# Side-chain swaps in a minibinder for a homing endonuclease

An arginine stood out on the target, a homing endonuclease from unclassified Caudoviricetes: its side chain both paired with an acid of the starting 86-residue minibinder and hydrogen-bonded to that binder's backbone. All structures and binding effects described here were predicted by computer, and none was measured at the bench.

Target sequence: MIKRCCMNNKIQLTEESYKDNPVLRYNGDKYYIIPNFNQYAISKAGEILNIKRDSTVSTYVGIDNYEHCTLHKKGKKYRKRVHRIMGKVFLGNPPVINHKDGDKSHNHLDNLERSSHQENIQHAYNNGYYQSTYKVVIRCTCKKTNESVVCRSMREAQRYTGVDRHRIKTFLNNTRPNYTNWIFAIV

Starting binder: MEEKIEKHFKEILKNTPKIEDALIIAGAIDNIILAKIFLRLILERPMTKKEFKIFKKSLEYEDVWEYIEEDEELNELYEKKEKEFK

This is the structural model for those sequences.
């Protein structure tokens, strides 16, 4: 339960409730408490509010083309996809959420819809795109040791390998020869 | 159909010996049903006590513990591992 003393004059309680939580107002928009992350709320436009800090949470687009954010709870970081939060808050937490315009980073509620479980699995099978439904991380393998690590981004892969992230992109796209000590693959 | 997906996931896991890396992949799969299949395959592998401690931490960090908590089959597999290492 959010206490009044933890809010300043920018965040206001409304008289409305949603799924047993108060609905908040911030800069003219309504925000809905995120389940299991009660220090945060999300708007129907997909904007995330840090209630305690009275500010919005930054997002970024990952290599999977989804919009991501990082939420904190009890001193730990949680990487979240914004559309999954939208699904949990507004759409009954369906196993698959489709982006109507095909842009995986456009997370306003009007652009999101539930998808059936069977249609999604059947589609992946029928089209032979098994890897395309889960090709979202980069495996970096050392050519000398054959040891590997899995990275969530090109910046993380750069940090681990020392290879410039723009060069990693060229190696993944097969547009330039790879003379580094590392093999890069999207997994 | 589901068997072909599992075969592919097993090949990915064969090339992913570190538990924390396997959980990064699980958390990155957007389709919850596919993510649960991947988690089941991880839980069906033998784990050392050290690996299970890493597994528990990774579940929280990759935010996939809900899938185990809410799914009866996954929860049973997890509890079996937990009892094994008490």
């Amino acid at each position: 339960m959010i206490k009044r003393c933890c809010m300043n004059n920018k965040i206001q309680l409304t008289e409305e409730s949603y799924k047993d939580n108060p609905v908040l107002r911030y800069n003219g928009d309504k925000y809905y408490i995120i389940p299991n992350f009660n220090q945060y709320a999300i708007s129907k436009a997909g904007e995330i509010l840090n209630i305690k800090r009275d500010s919005t949470v930054s997002t970024y687009v990952g290599i999977d083309n989804y919009e991501h954010c990082t939420l904190h709870k009890k001193g730990k970081k949680y990487r979240k996809r914004v559309h999954r939060i939208m699904g949990k808050v507004f759409l009954g937490n369906p196993p698959v959420i489709n982006h109507k315009d095909g842009d995986k980073s456009h997370n306003h509620l009007d652009n999101l819809e539930r998808s059936s479980h069977q249609e999604n699995i059947q589609h992946a099978y029928n089209n032979g795109y098994y890897q395309s439904t889960y090709k979202v991380v980069i495996r970096c393998t050392c050519k000398k040791t054959n040891e590997s690590v899995v990275c969530r981004s090109m910046r993380e892969a750069q940090r681990y390998t020392g290879v410039d992230r723009h060069r990693i992109k060229t190696f993944l796209n097969n547009t330039r020869p790879n003379y580094t000590n590392w093999i890069f693959a999207i997994v | 159909m589901e068997e072909k997906i599992e075969k592919h996931f097993k090949e990915i896991l064969k090339n992913t010996p570190k538990i924390e890396d396997a959980l990064i992949i699980a958390g990155a799969i957007d389709n919850i049903i596919l993510a649960k299949i991947f988690l089941r395959l991880i839980l069906e592998r033998p784990m050392t006590k050290k690996e299970f401690k890493i597994f528990k931490k990774s579940l929280e960090y990759e935010d996939v513990w809900e899938y185990i908590e809410e799914d009866e089959e996954l929860n049973e597999l997890y509890e079996k591992k937990e009892k094994e290492f008490k």

That arginine was R81. It met binder D30, in the loop between helices 2 and 3, and the backbone of G27 and A28. Binder helix 1 lay along target Y125, Y130 and Y134, while helices 4 and 5 faced a lysine-rich patch. Each variant was compared with its parent, the best design up to that point. All swaps were in the binder.

## D30N + I32V + Y61F

The variant D30N + I32V + Y61F ranked far worse than the parent. Binder D30 had hydrogen-bonded to target Y66 and H83 besides pairing with R81, I32 had rested against target R84 and P95, and Y61 had only grazed the target. The swaps removed a charge, a methylene and a hydroxyl, respectively. No reliable pose emerged, and the three effects could not be separated.

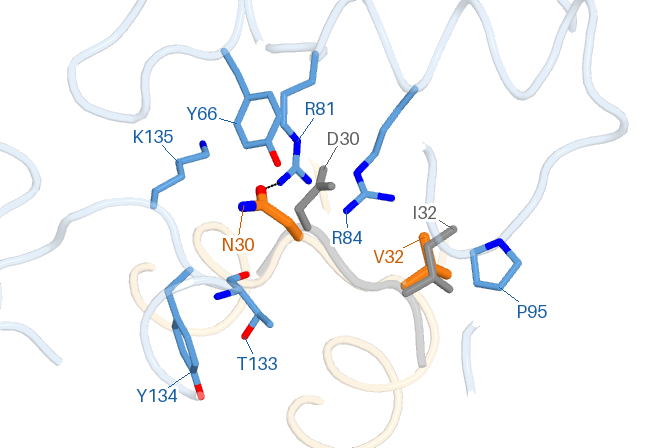
D30N and I32V near target Y66, R81, R84 and P95, with old side chains gray, new ones orange and target residues blue. Dashes in these pictures mark polar contacts in a single prediction; the text counts only contacts that most of the models share.

## I12V + Y61F + E62L

Together, I12V + Y61F + E62L were predicted to weaken binding. Binder I12 had packed against target Y134, which the shorter valine merely brushed, and binder H8 and F9 lost that ring too. Leucine at 62 gave up the salt bridge to target R152 and found no lasting partner, while F61 remained marginal. Either the lost packing or the lost charge pair could have been responsible.

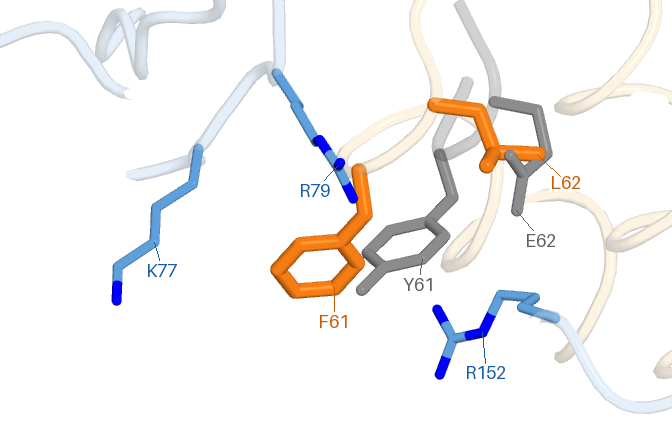
Y61F and E62L with target K77, R79 and R152.

## A28E

A28E also ranked worse. At the end of binder helix 2, alanine had sat against target V136 while its backbone bonded to R81. The variant could not be placed with confidence. A long, charged side chain was probably hard to fit where a methyl group had met a nonpolar surface.

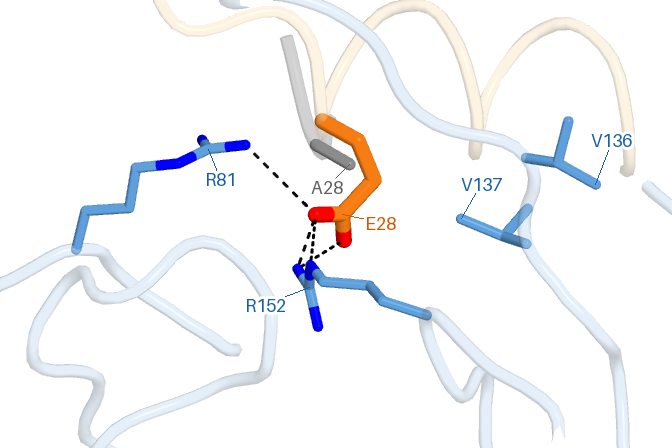
A28E among target R81, V136, V137 and R152.

## D63L

Predicted binding weakened with D63L. In the loop after binder helix 4, aspartate had lain against target Y78 and formed a salt bridge with K80. Leucine packed against target R79 and R81 instead. Binder E66 took up the pairing with K80, but A28 lost its contacts with target R81 and V136. The new packing apparently did not repay the loss of the acid and the accompanying rearrangement.

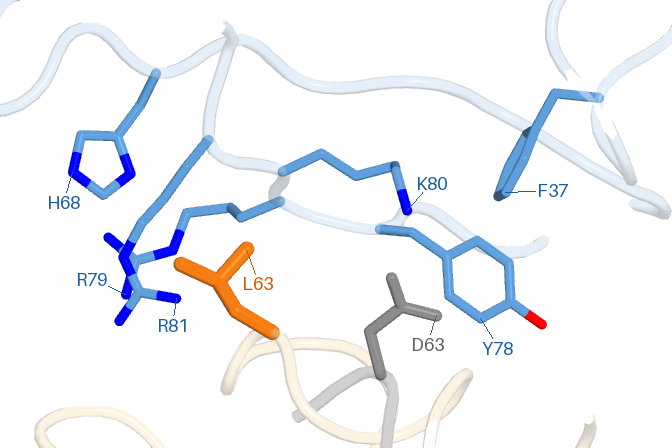
D63L beside target Y78, R79, K80 and R81.

## D21E + D30W + E60D

The combination D21E + D30W + E60D ranked far worse. Binder D21 had hydrogen-bonded to the backbone of target V150, and E60 had paired with target K76. Both stayed acidic but changed their reach, while tryptophan put a bulky, uncharged ring in D30's polar surroundings. With no dependable pose and three simultaneous changes, the cause stayed open.

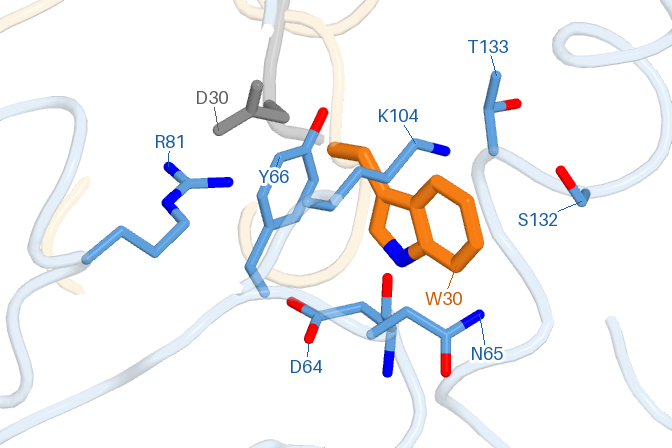
D30W with target D64, N65, Y66, R81 and T133.

## D63S

With D63S, the design ranked worse and had no well-defined pose. Serine is small and polar, but it could not reproduce aspartate's salt bridge to target K80. Since both a nonpolar and a polar neutral residue had now fallen short here, negative charge was the likeliest requirement.

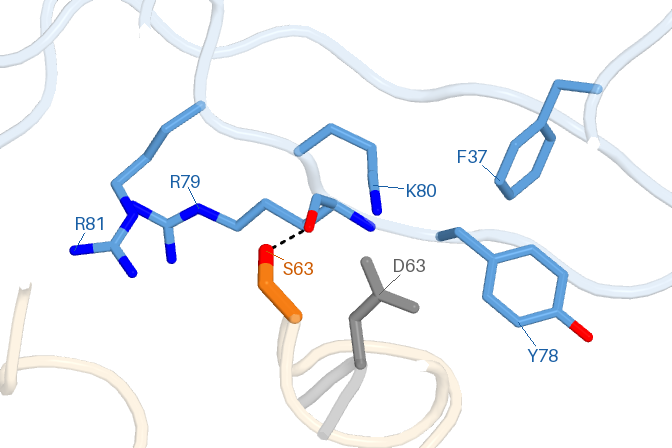
D63S near target F37, Y78, K80 and R81.

## I29K + Y61E + E62M

I29K + Y61E + E62M was predicted to weaken binding greatly. Binder I29 had packed against target Y134, and lysine brought a positive charge to a site already near target R81. Methionine at 62 could not form the salt bridge to target R152, and glutamate replaced the lightly engaged Y61. The model settled on no trustworthy arrangement, so no single swap could be blamed.

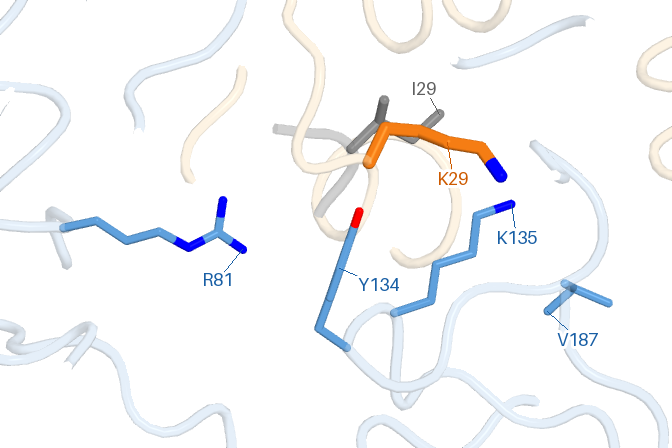
I29K near target R81, Y134, K135 and V187.

## L23M + D30E + E66D

L23M + D30E + E66D ranked far better and became the new parent. The binder shifted on the target. E30, a methylene longer than aspartate, kept the hydrogen bond to target Y66 but gave up H83 and R81. It now packed against target Q131 and T133, and its backbone bonded to R84 and to the backbone of Q131. Nearby, binder A28 gained a backbone bond with target T133 and packed on Y134, which H8, F9 and I12 released.

In binder helix 5, D66 lost the hydrogen bond to target N36 but paired with K80 as well as K88. Position 23 had no persistent target contact with either side chain. The reseated loop offered a plausible explanation, although this variant alone could not divide the credit.

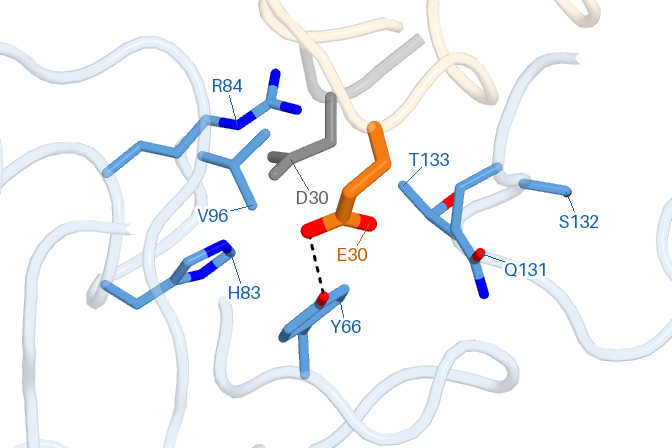
D30E among target Y66, H83, R84, Q131 and T133.

## I5V

Against this new parent, I5V ranked worse. Isoleucine in binder helix 1 had touched target A124, Y125, G128 and Y130, whereas valine reached only Y125. Binder L34 also lost A124. The smaller side chain seemed to leave this hydrophobic patch underfilled.

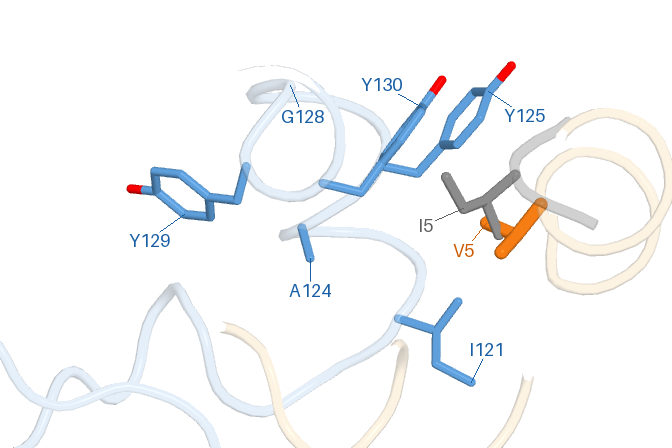
I5V facing target A124, Y125, G128 and Y130.

## G27E

A large predicted weakening of binding followed G27E. Glutamate kept glycine's backbone bond to target R81 and even added a salt bridge to R152. However, the backbone bonds from binder A28 to target T133 and from E30 to Q131 disappeared. Adding a side chain at the end of helix 2 probably unsettled the adjoining loop, at a cost greater than the new charge pair was worth.

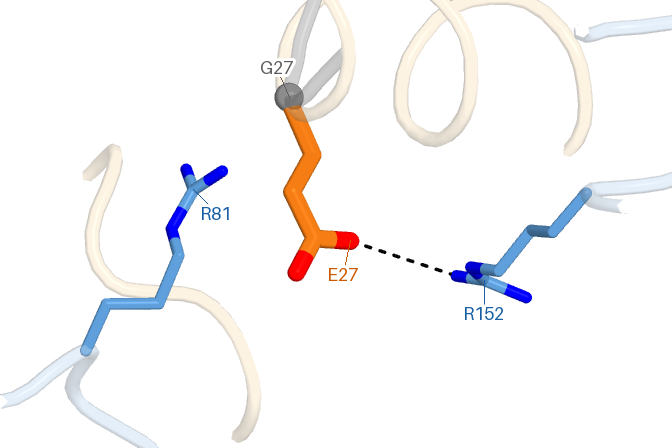
G27E with target R81 and R152.

## E3I

The swap E3I ranked worse. Binder E3 had packed against target Y125, but isoleucine, although more hydrophobic, made no sustained contact. Farther away, binder A28 lost target T133 and Y134. Glutamate's unbranched chain may have reached the ring more easily, though that did not explain the distant losses.

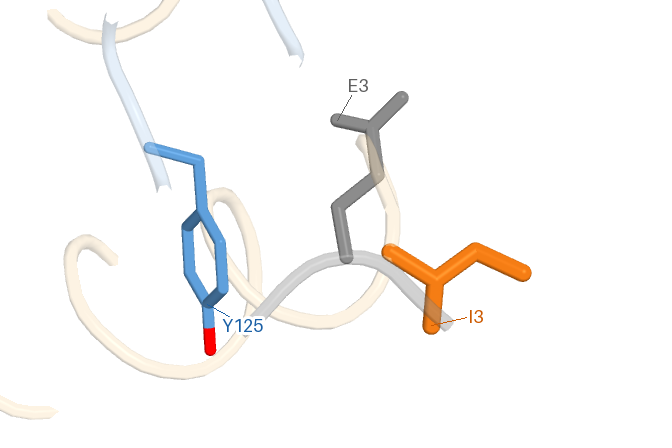
E3I beside target Y125.

## E30D

Reversing one earlier swap, E30D ranked far worse. The contacts that binder E30 had made with target Y66, R84, Q131 and T133 gave way to an uncertain pose. Because M23 and D66 stayed in place, this variant isolated position 30 and showed that the parent depended on glutamate. Both acids carry the same charge, so the extra reach was probably what mattered in this background.

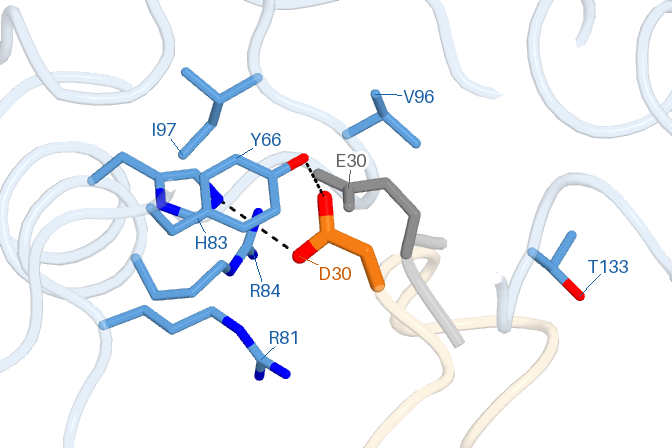
E30D near target Y66, R81, R84 and T133.

## E3D

E3D was predicted to weaken binding. Aspartate kept the charge but lost the contact with target Y125, which binder M1 now touched. Binder I29 and E30 also let go of target Y130 and Q131, respectively. Read alongside E3I, this suggested that position 3 benefited from a long, flexible side chain, and that charge alone was insufficient.

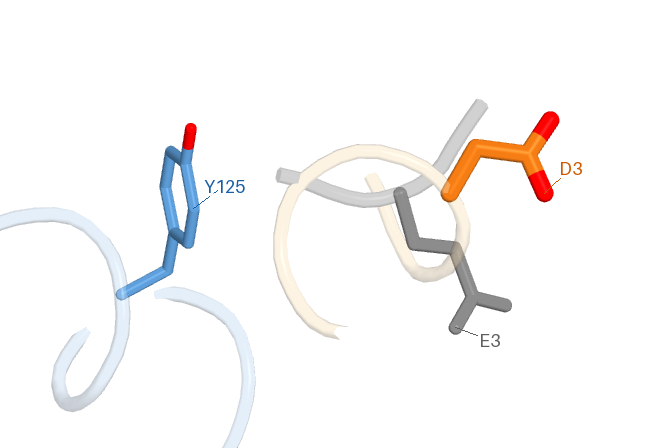
E3D beside target Y125.

## E60D + W65R + E70Q

The ranking was far worse for E60D + W65R + E70Q. In the parent, binder E60 had paired with target K76, W65 had packed against Y78, and E70 had bonded to N36 and K88. No convincing pose remained. The swaps shortened one acid, neutralized another and replaced an aromatic ring with a cation, any of which might have suited this basic surface poorly.

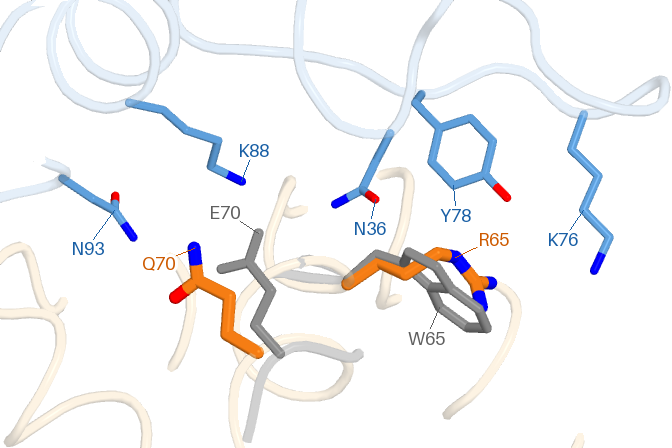
E70Q and W65R, with the variant laid onto the parent's pose, near target N36, Y78, K88 and N93.

## N31E

On its own, N31E ranked far worse. Asparagine in the binder's central loop had packed against target V96, and the glutamate variant had no credible placement. A longer, charged side chain next to E30 may have been incompatible with that nonpolar contact.

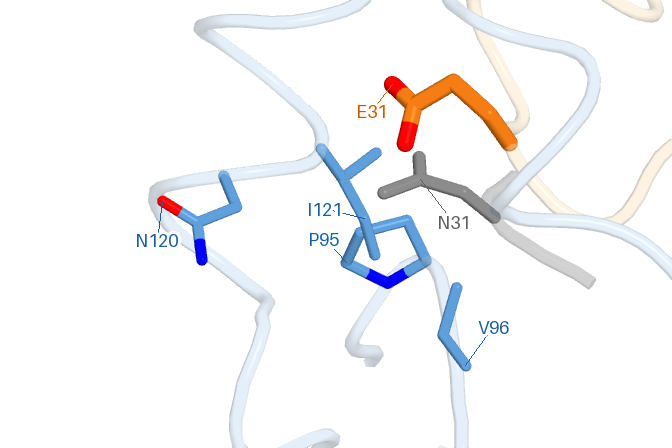
N31E near target P95, V96, N120 and I121.

## E60R

E60R was predicted to strengthen binding and was carried forward. Like glutamate, arginine in binder helix 4 packed against target K76 and Y78 and kept a backbone bond with R79. It exchanged the K76 salt bridge for a hydrogen bond to the backbone of target K77. Binder D63 also gained a backbone bond to target R84, although L34 lost some packing. Arginine's long chain and hydrogen-bond donors apparently suited the exposed strand backbone, despite the surrounding positive charge.

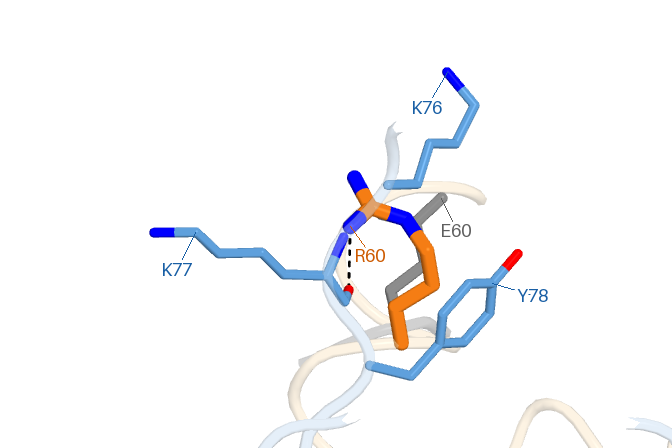
E60R against target K76, K77 and Y78.

## The resulting design

The best design overall carried L23M + D30E + E60R + E66D. It ranked far better than the starting binder, and its interface was predicted with confidence.

Final sequence: MEEKIEKHFKEILKNTPKIEDAMIIAGAIENIILAKIFLRLILERPMTKKEFKIFKKSLRYEDVWDYIEEDEELNELYEKKEKEFK

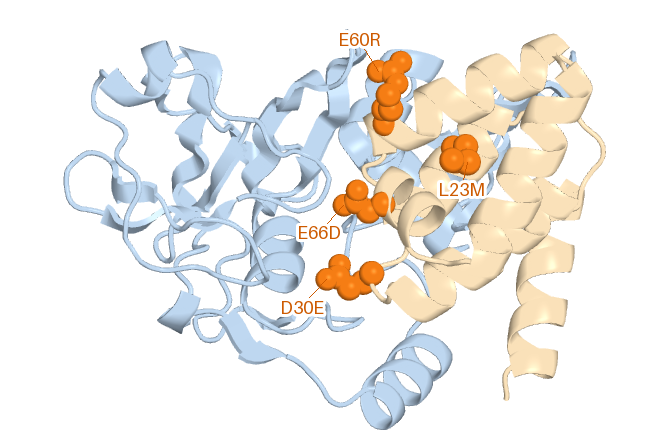
The final complex, with the target pale blue, the binder pale orange and side chains that differ from the start as orange spheres.

## What the predictions favored

The central loop region of the binder was especially sensitive. The predictions favored glutamate at 30, bonded to target Y66, with glycine at 27, alanine at 28 and asparagine at 31. Glutamate at any of those three neighbors ranked worse, even when it made a new salt bridge.

On the target's basic face, the models favored aspartate at binder 63, paired with K80, and arginine at 60, reaching the backbone of K77. Acids at 62, 66 and 70 met target R152, K80 and K88 in the final model, though none was tested alone. In helix 1, isoleucine at 5 and glutamate at 3 were preferred near target Y125. Binder I24 and I25 against target V150, and I32 and I33 against P95, supplied further hydrophobic packing whose individual worth remained untested.

The changes to avoid, by these predictions, were shortening residues 3, 5 or 30, neutralizing 63, and crowding the central loop with extra acids.